# Fitting a helical minibinder to an MmcQ/YjbR protein

How can one small protein satisfy a surface that is both oily and charged? The site on this MmcQ/YjbR family DNA-binding protein from Clostridia sets hydrophobic side chains beside acidic ones, and covering either means displacing water.

Target sequence: MNRQNVIEYIKGEFGVSEEHLWMSYPDYIVFRNGRNKKWFAVVMDVEKQKLGLNGTDRVDVINLKCDPMFIGSLRLNNGYLPAYHMSKDKWISVLLDGTVPENEIKDLIHFSYELIDKKR

Starting binder: PPLSEEEARRILRELEELQEELRRFERGDRSASGRSAGDMSPRERERFLRRFRLAAGAARAVRRLLDEFERARGRRRRRRR

Computed backbone of the complex, before any changes:
């Protein structure tokens, strides 16, 4: 599942629009729950070295809110990283380069949305 | 950084407790809210199944890590005769 697929999926599945909140990073996208306005997904392109990865090229990632009990276990798997730019205790980064199966990414997007929806 | 053995054991216990809670809920046992799986909308059921899949996969990953800790401990210890 790549960046464009993720953006289209989130828009169609949750009926939300992307928001661009950083002038210095015009390609960074935030998705909010439409009812409570809390963030549940942040899509970015990031230099691999900033993620602790080998290489100088950039990779697309999605940050998703995640229960602390899952963050440690998911990071044992390829394609999961400590959250970039956000709290590592509440968020996880997922690579959008095909490493993580599409259905896993979809499940995690829904999980993130549900987590922030419960806090209403 | 990888999980410590202590963290992995704690996380596994939490995941196993969640899985058991979800199995009881699916069997029709009522939660603290008085709801059971029979009362779920299709949307709620999808939500439940996603959470169960996530917990099951995570538990398998953590069990593999704990097995590696046990194997490493066994390789270091040698029985003397």
């Amino acid at each position: 599942m790549n960046r464009q697929n993720v953006i289209e999926y989130i828009k169609g599945e949750f009926g939300v629009s992307e928001e661009h909140l950083w002038m210095s990073y015009p390609d960074y996208i935030v998705f909010r729950n439409g009812r409570n306005k809390k963030w549940f997904a942040v899509v970015m392109d990031v230099e691999k070295q900033k993620l602790g990865l080998n290489g100088t090229d950039r990779v697309d990632v999605i940050n998703l809110k995640c229960d602390p009990m899952f963050i440690g276990s998911l990071r044992l798997n390829n394609g999961y990283l400590p959250a970039y730019h956000m709290s590592k205790d509440k968020w996880i980064s997922v690579l959008l380069d095909g490493t993580v199966p599409e259905n896993e990414i979809k499940d995690l997007i829904h999980f993130s949305y549900e987590l922030i929806d419960k806090k209403r | 950084p990888p999980l410590s053995e202590e963290e992995a054991r704690r996380i596994l216990r939490e995941l196993e407790e969640l899985q058991e809670e979800l199995r009881r809920f699916e069997r029709g046992d009522r939660s603290a809210s008085g709801r059971s799986a029979g009362d779920m909308s299709p949307r709620e059921r999808e939500r439940f199944l996603r959470r169960f899949r996530l917990a099951a996969g995570a538990a398998r990953a953590v069990r593999r890590l704990l097995d590696e800790f046990e194997r490493a401990r066994g390789r270091r210890r040698r029985r003397r005769r």

All structures and binding outcomes here come from computation, and none has been measured. Each variant modifies the baseline, the best design so far, and every replacement is in the binder.

## The N-terminal loop and first helix

Where does a variant with Pro2→Ile, Glu14→Gln and Ser33→Asp land in predicted binding? Pro2 and Ser33 have no stable target contact, while Glu14 grazes the target's Met69.

It lands above the starting design and becomes the baseline. Ile2 rests against the target's Gly72, Arg75 and Leu76, Gln14 settles onto Met69, and Asp33 stays clear. The added surface coverage plausibly helps, though no single replacement can be credited.

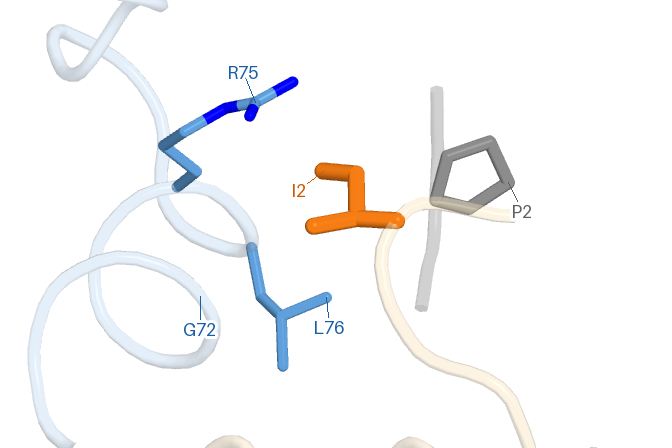
Pro2→Ile beside the target's Gly72, Arg75 and Leu76, with the old side chain gray, the new one orange and target residues blue. Each close-up shows one of several predicted models, with close polar atoms joined by dashes; the text counts only contacts that most of the models share.

## Along the second helix

Would Arg47→Lys, Arg50→Tyr and Ala61→Trp make predicted binding worse or better? Arg47 leans on the target's Glu114, Arg50 forms a salt bridge with Glu114 while lying against Asp107 and His110, and Ala61 touches Leu76.

Much worse, with no reliable bound structure. Tyrosine cannot supply arginine's positive charge, and tryptophan may overfill alanine's space.

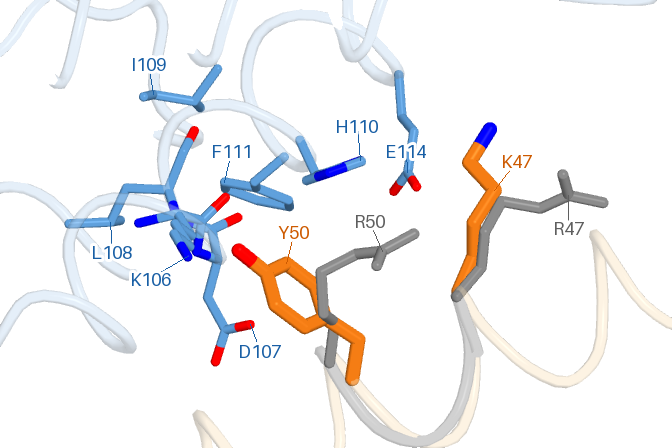
Arg50→Tyr and Arg47→Lys, overlaid on the earlier design's pose, near the target's Asp107, His110 and Glu114.

Can Leu3→Phe, Leu54→Met and Ala58→Lys beat the baseline's predicted binding? Leu3 touches the target's Gly72, Leu54 sits among Phe70, Leu108 and Phe111, and Ala58 meets Phe70.

No, the variant falls far short, and its placement is uncertain. One suspect is Lys58, which would push a long, charged side chain toward an oily surface.

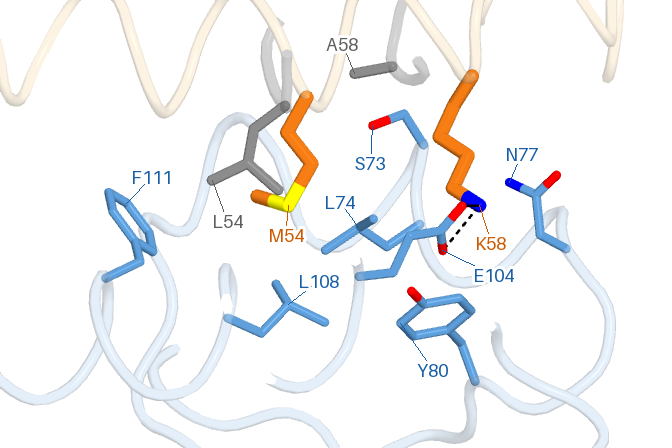
Leu54→Met and Ala58→Lys near the target's Leu74, Leu108 and Phe111.

Would Arg47→Asn, Arg50→Asn and Val62→Ile be preferred for engaging the target? The arginines both reach the target's Glu114, and Val62 rests on Ser73.

No, the baseline is predicted to bind far better, and the variant finds no convincing position. Asparagine is short and neutral, so it probably cannot replace Arg50's salt bridge.

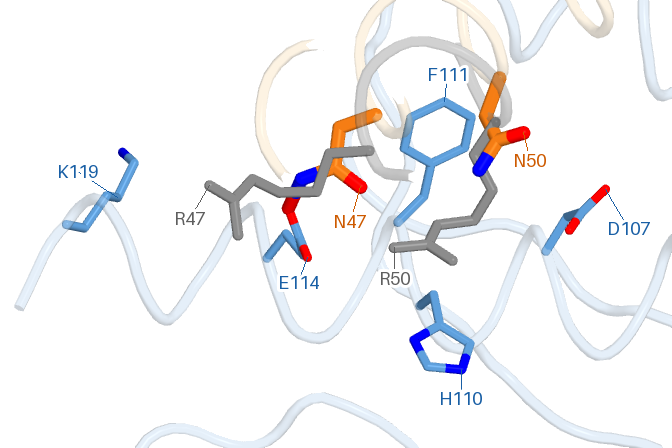
Arg50→Asn and Arg47→Asn near the target's Asp107, His110 and Glu114.

## Around the target's Met69

Where do Ile11→Thr and Leu49→Glu place the design in predicted binding? Ile11 only brushes the target's Met69, and Leu49 makes no lasting contact.

Above the baseline, so both replacements carry forward. Thr11 still brushes Met69 and Glu49 stays off the target, leaving the gain unexplained by contacts. Polar side chains may simply suit these positions better.

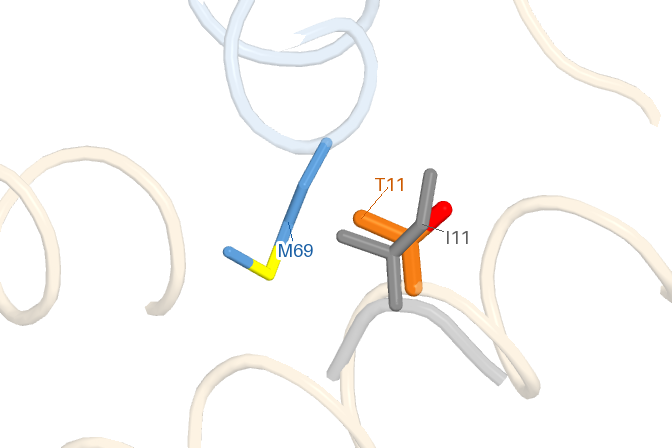
Ile11→Thr beside the target's Met69.

Would Ile2→Trp, Thr11→Tyr and Ala58→Leu weaken or strengthen modelled binding? Ile2 covers the target's Gly72, Arg75 and Leu76, Thr11 skims Met69, and Ala58 meets Phe70.

They weaken it greatly. Trp2 retains only Arg75, Tyr11 meets Gly72, and Leu58 touches Phe70, Ser73 and Leu74. The binder's Leu3 gains the target's Leu76, but Leu15 leaves Met69 and Arg64 loses its hydrogen bond to Asn77. The extra bulk seems to shift the binder, so new contacts come at the expense of existing ones.

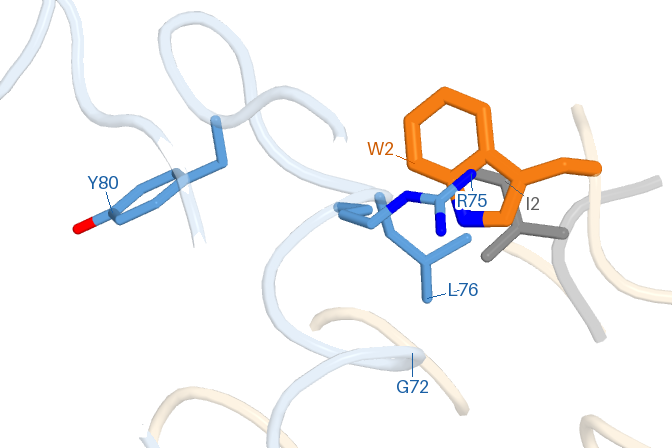
Ile2→Trp near the target's Gly72, Arg75 and Leu76.

## The acidic patch

Can Leu3→Phe, Arg50→His and Arg53→Val outdo the baseline in predicted binding? Leu3 touches the target's Gly72, while Arg50 and Arg53 form salt bridges with Glu114 and Asp107, respectively.

No, the variant trails badly and yields no trustworthy complex. Histidine is mostly uncharged at neutral pH and valine is nonpolar, so both acids probably lose their partners.

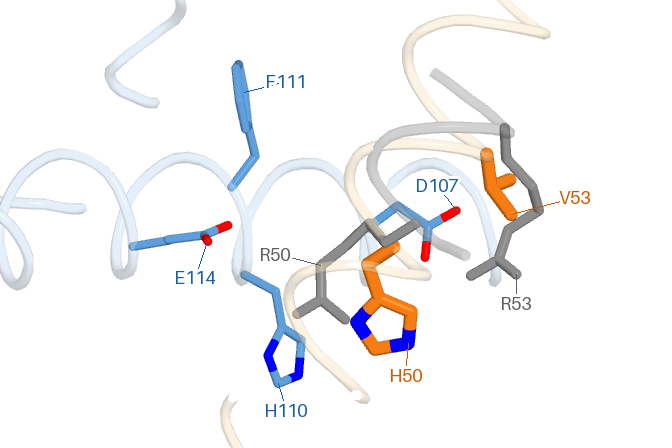
Arg50→His and Arg53→Val near the target's Asp107, His110 and Glu114.

Would Arg47→Tyr, Ala55→Ser and Ala61→Ser be favored for binding? Arg47 lies against the target's Glu114, Ala55 grazes Phe70, and Ala61 touches Leu76.

No, the baseline is predicted to bind better. Tyr47 meets Phe111 and Glu114, Ser55 contacts Phe70, and Ser61 keeps Leu76 while hydrogen bonding to Asn77. However, the binder's Ala58 loses Phe70. Serine is more polar and less helix-friendly than alanine, which may outweigh the new bond.

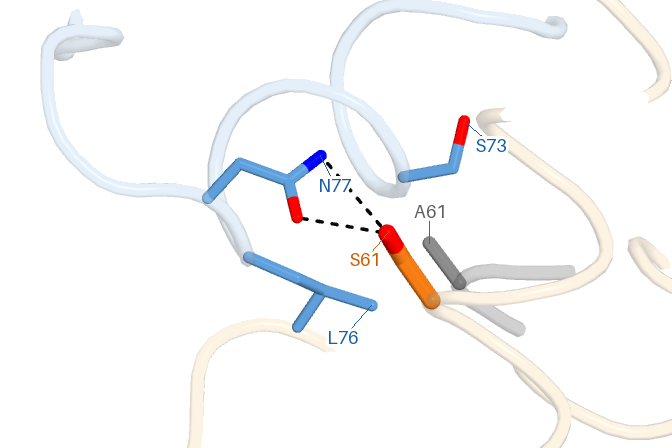
Ala61→Ser beside the target's Ser73, Leu76 and Asn77.

Where does predicted binding land with Ile2→Trp, Arg47→Tyr and Arg50→His? Ile2 lies by the target's Gly72, Arg75 and Leu76, and both arginines contact Glu114.

Far below the baseline, without a dependable bound arrangement. Trp2 and Tyr47 each appeared earlier in variants that still docked, so suspicion falls on losing Arg50, although their combination could also matter.

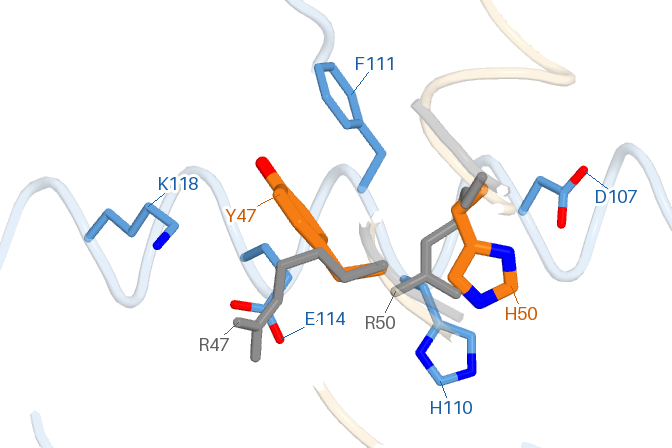
Arg50→His and Arg47→Tyr near the target's Asp107, His110 and Glu114.

## The hydrophobic center

Would Arg47→Ala, Leu54→Ile and Gly57→Leu make modelled binding worse or better? Arg47 touches the target's Glu114, Leu54 contacts Phe70, Leu108 and Phe111, and Gly57 has no regular partner.

Better, and this variant becomes the baseline. Ala47 still touches Glu114, Ile54 trades Leu108 for Leu74, and Leu57 reaches Leu74, Asn77 and Glu104. Elsewhere, the binder's Leu18 gains the target's Met69 and Phe70, and Arg51 pairs with Asp67, while Ile2 and Leu3 leave Gly72 and Leu15 leaves Met69.

Leucine may fill space that glycine left empty and steady the helix, but the credit belongs to the set. Arginine is evidently dispensable at position 47.

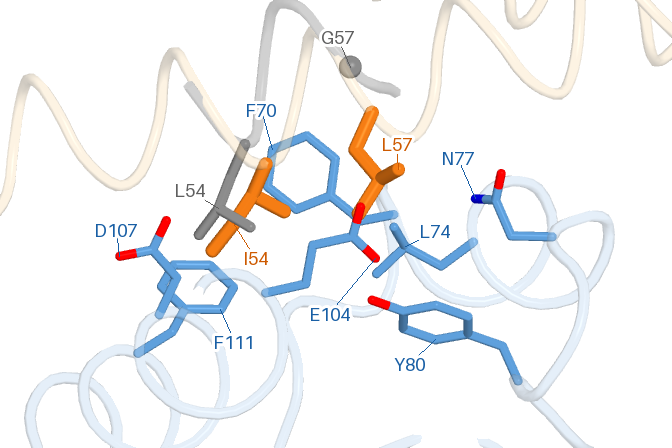
Leu54→Ile and Gly57→Leu among the target's Phe70, Leu74, Asn77, Glu104 and Phe111.

Can Leu15→Phe, Leu18→Ala and Arg51→Glu surpass the baseline's predicted binding? All the old residues touch the target's Phe70; Leu18 also meets Met69, and Arg51 forms a salt bridge with Asp67.

No, the variant falls well short. Phe15 spreads over Met69, Phe70 and Ser73, but Ala18 loses contact, and Glu51 keeps only Phe70. Lost hydrophobic cover and a negative charge near Asp67 are both plausible costs.

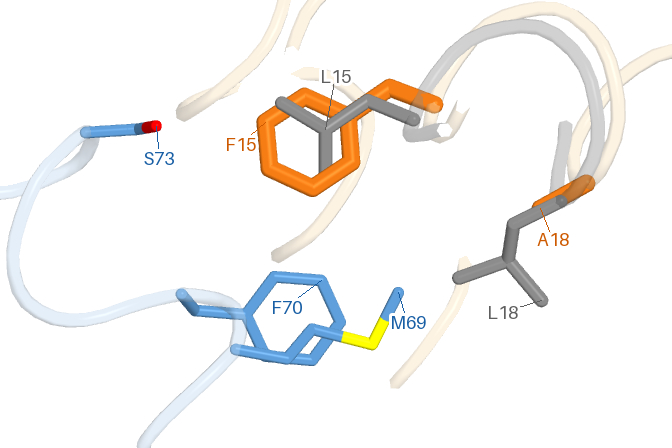
Leu15→Phe and Leu18→Ala near the target's Met69, Phe70 and Ser73.

Would Leu18→Val, Arg51→Gln and Ile54→Phe be preferred for engaging the target? Leu18 covers the target's Met69 and Phe70, Arg51 meets Asp67 and Phe70, and Ile54 nestles among Phe70, Leu74 and Phe111.

No, the baseline is predicted to bind much better, and the variant's position is unresolved. Valine shortens the reach, glutamine removes the charge, and phenylalanine may crowd its neighbors; any of these could contribute.

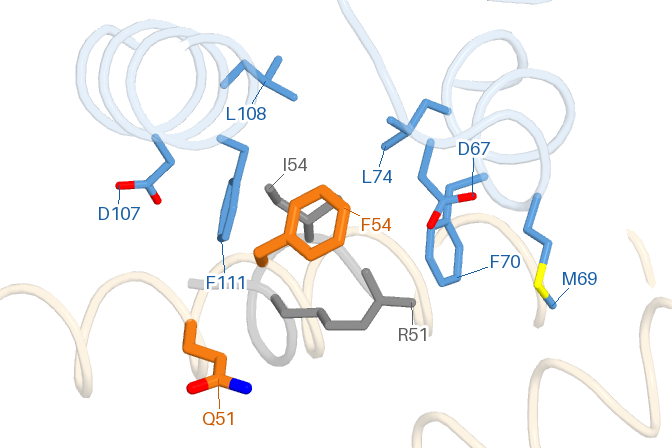
Ile54→Phe and Arg51→Gln near the target's Asp67, Phe70, Leu74 and Phe111.

## Outer surfaces and the contact face

Where do Leu22→Met, Arg63→Glu and Glu70→Ala put predicted binding? None of these binder residues consistently touches the target.

Above the baseline, and all are kept. The new side chains also stay off the target, so contacts offer no explanation. An effect on the binder's own fold or charge is possible.

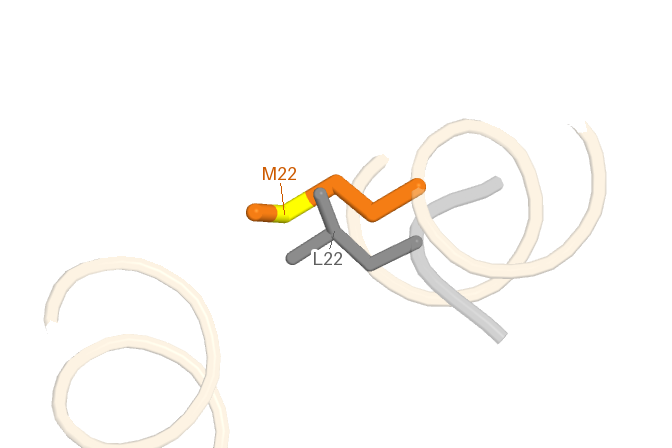
Leu22→Met, with no target residue close enough to be drawn.

Would Asp39→Glu, Ala58→Ser and Arg73→Ala worsen or improve modelled binding? The binder's Asp39 and Arg73 lack stable contacts, and Ala58 now rests on the target's Leu74.

Neither, so the baseline stays. Ser58 exchanges that contact for a hydrogen bond to the target's Ser73, and the binder's Ile2 regains Arg75, while Glu39 and Ala73 remain clear. Position 58 seems to tolerate a small polar side chain.

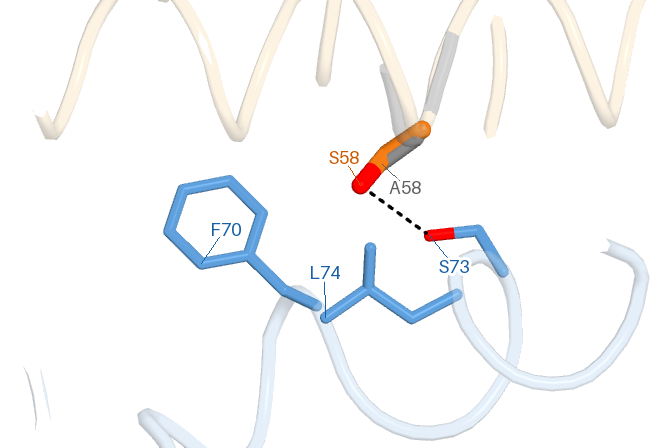
Ala58→Ser beside the target's Phe70, Ser73 and Leu74.

Can Ile2→Leu and Gln14→Glu exceed the baseline's predicted binding? Ile2 touches the target's Leu76, and Gln14 now only skims Met69.

No, the variant roughly ties and is not kept. Leu2 contacts Arg75 and Leu76, while Glu14 still skims Met69. Both replacements preserve size, which may be enough at the rim.

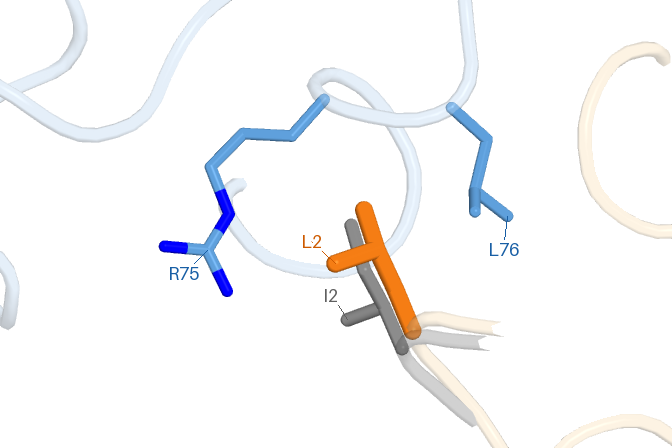
Ile2→Leu beside the target's Arg75 and Leu76.

Would Leu18→Met, Arg50→Lys and Ala58→Ser be favored for binding? Leu18 covers the target's Met69 and Phe70, and Ala58 touches Leu74. Arg50 lies along Asp107, His110 and Phe111, with salt bridges to Asp107 and Glu114.

No, the baseline is predicted to bind far better. Met18 keeps its partners and Ser58 again bonds to Ser73, but Lys50 loses Phe111 and the salt bridges, merely touching Asp107 and His110. Since Ser58 was tolerated earlier, Lys50 is the likeliest cause. Lysine retains the charge but lacks the broad guanidinium group that lets arginine span neighboring acids.

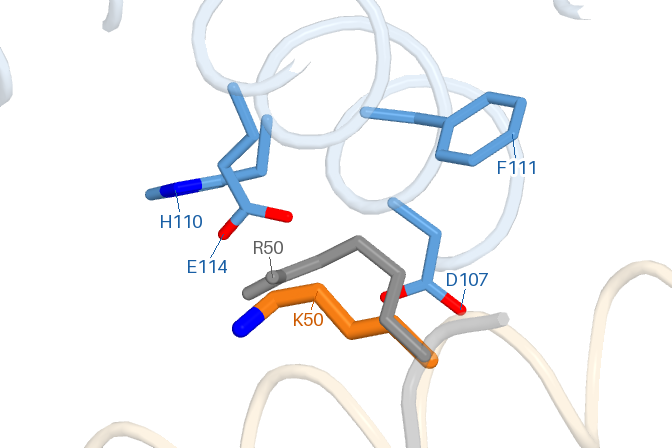
Arg50→Lys among the target's Asp107, His110, Phe111 and Glu114.

## What this target wants

The best design is the baseline established by Leu22→Met, Arg63→Glu and Glu70→Ala. It is predicted to bind far better than the start, with a confidently modelled interface.

Final binder: PILSEEEARRTLRQLEELQEEMRRFERGDRSADGRSAGDMSPREREAFERRFRIAALAARAVERLLDEFARARGRRRRRRR

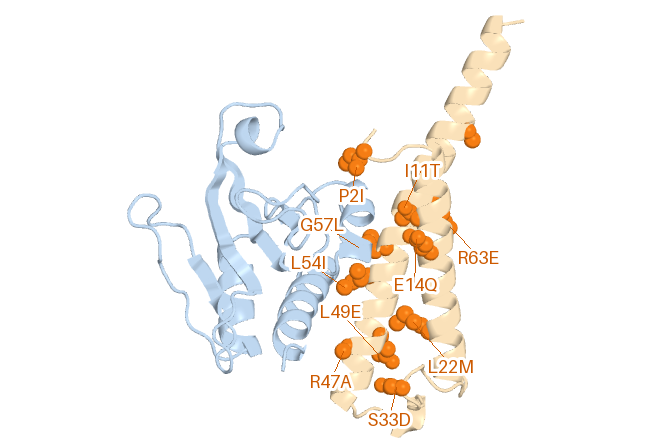
The final complex, with the target pale blue, the binder pale orange and side chains that differ from the start as orange spheres.

The predictions favor arginines facing the target's acids: Arg50 for Asp107 and Glu114, Arg53 for Asp107, and Arg51 for Asp67. Every variant replacing Arg50 fares far worse, although each carries other replacements too.

At the center, they favor medium-sized aliphatic side chains: the binder's Leu15, Leu18, Ile54 and Leu57 over the target's Met69, Phe70, Leu74 and Phe111. The binder's Ala55, Ala58 and Ala61 appear to allow a close approach. At the rim, its Ile2 and Leu65 cover the target's Leu76, Val62 meets Ser73, and Arg64 hydrogen bonds to Asn77.

With the caveat that replacements came in groups, the predictions argue against removing the acid-facing arginines, shrinking Leu18, or forcing bulky side chains into positions 58 and 61.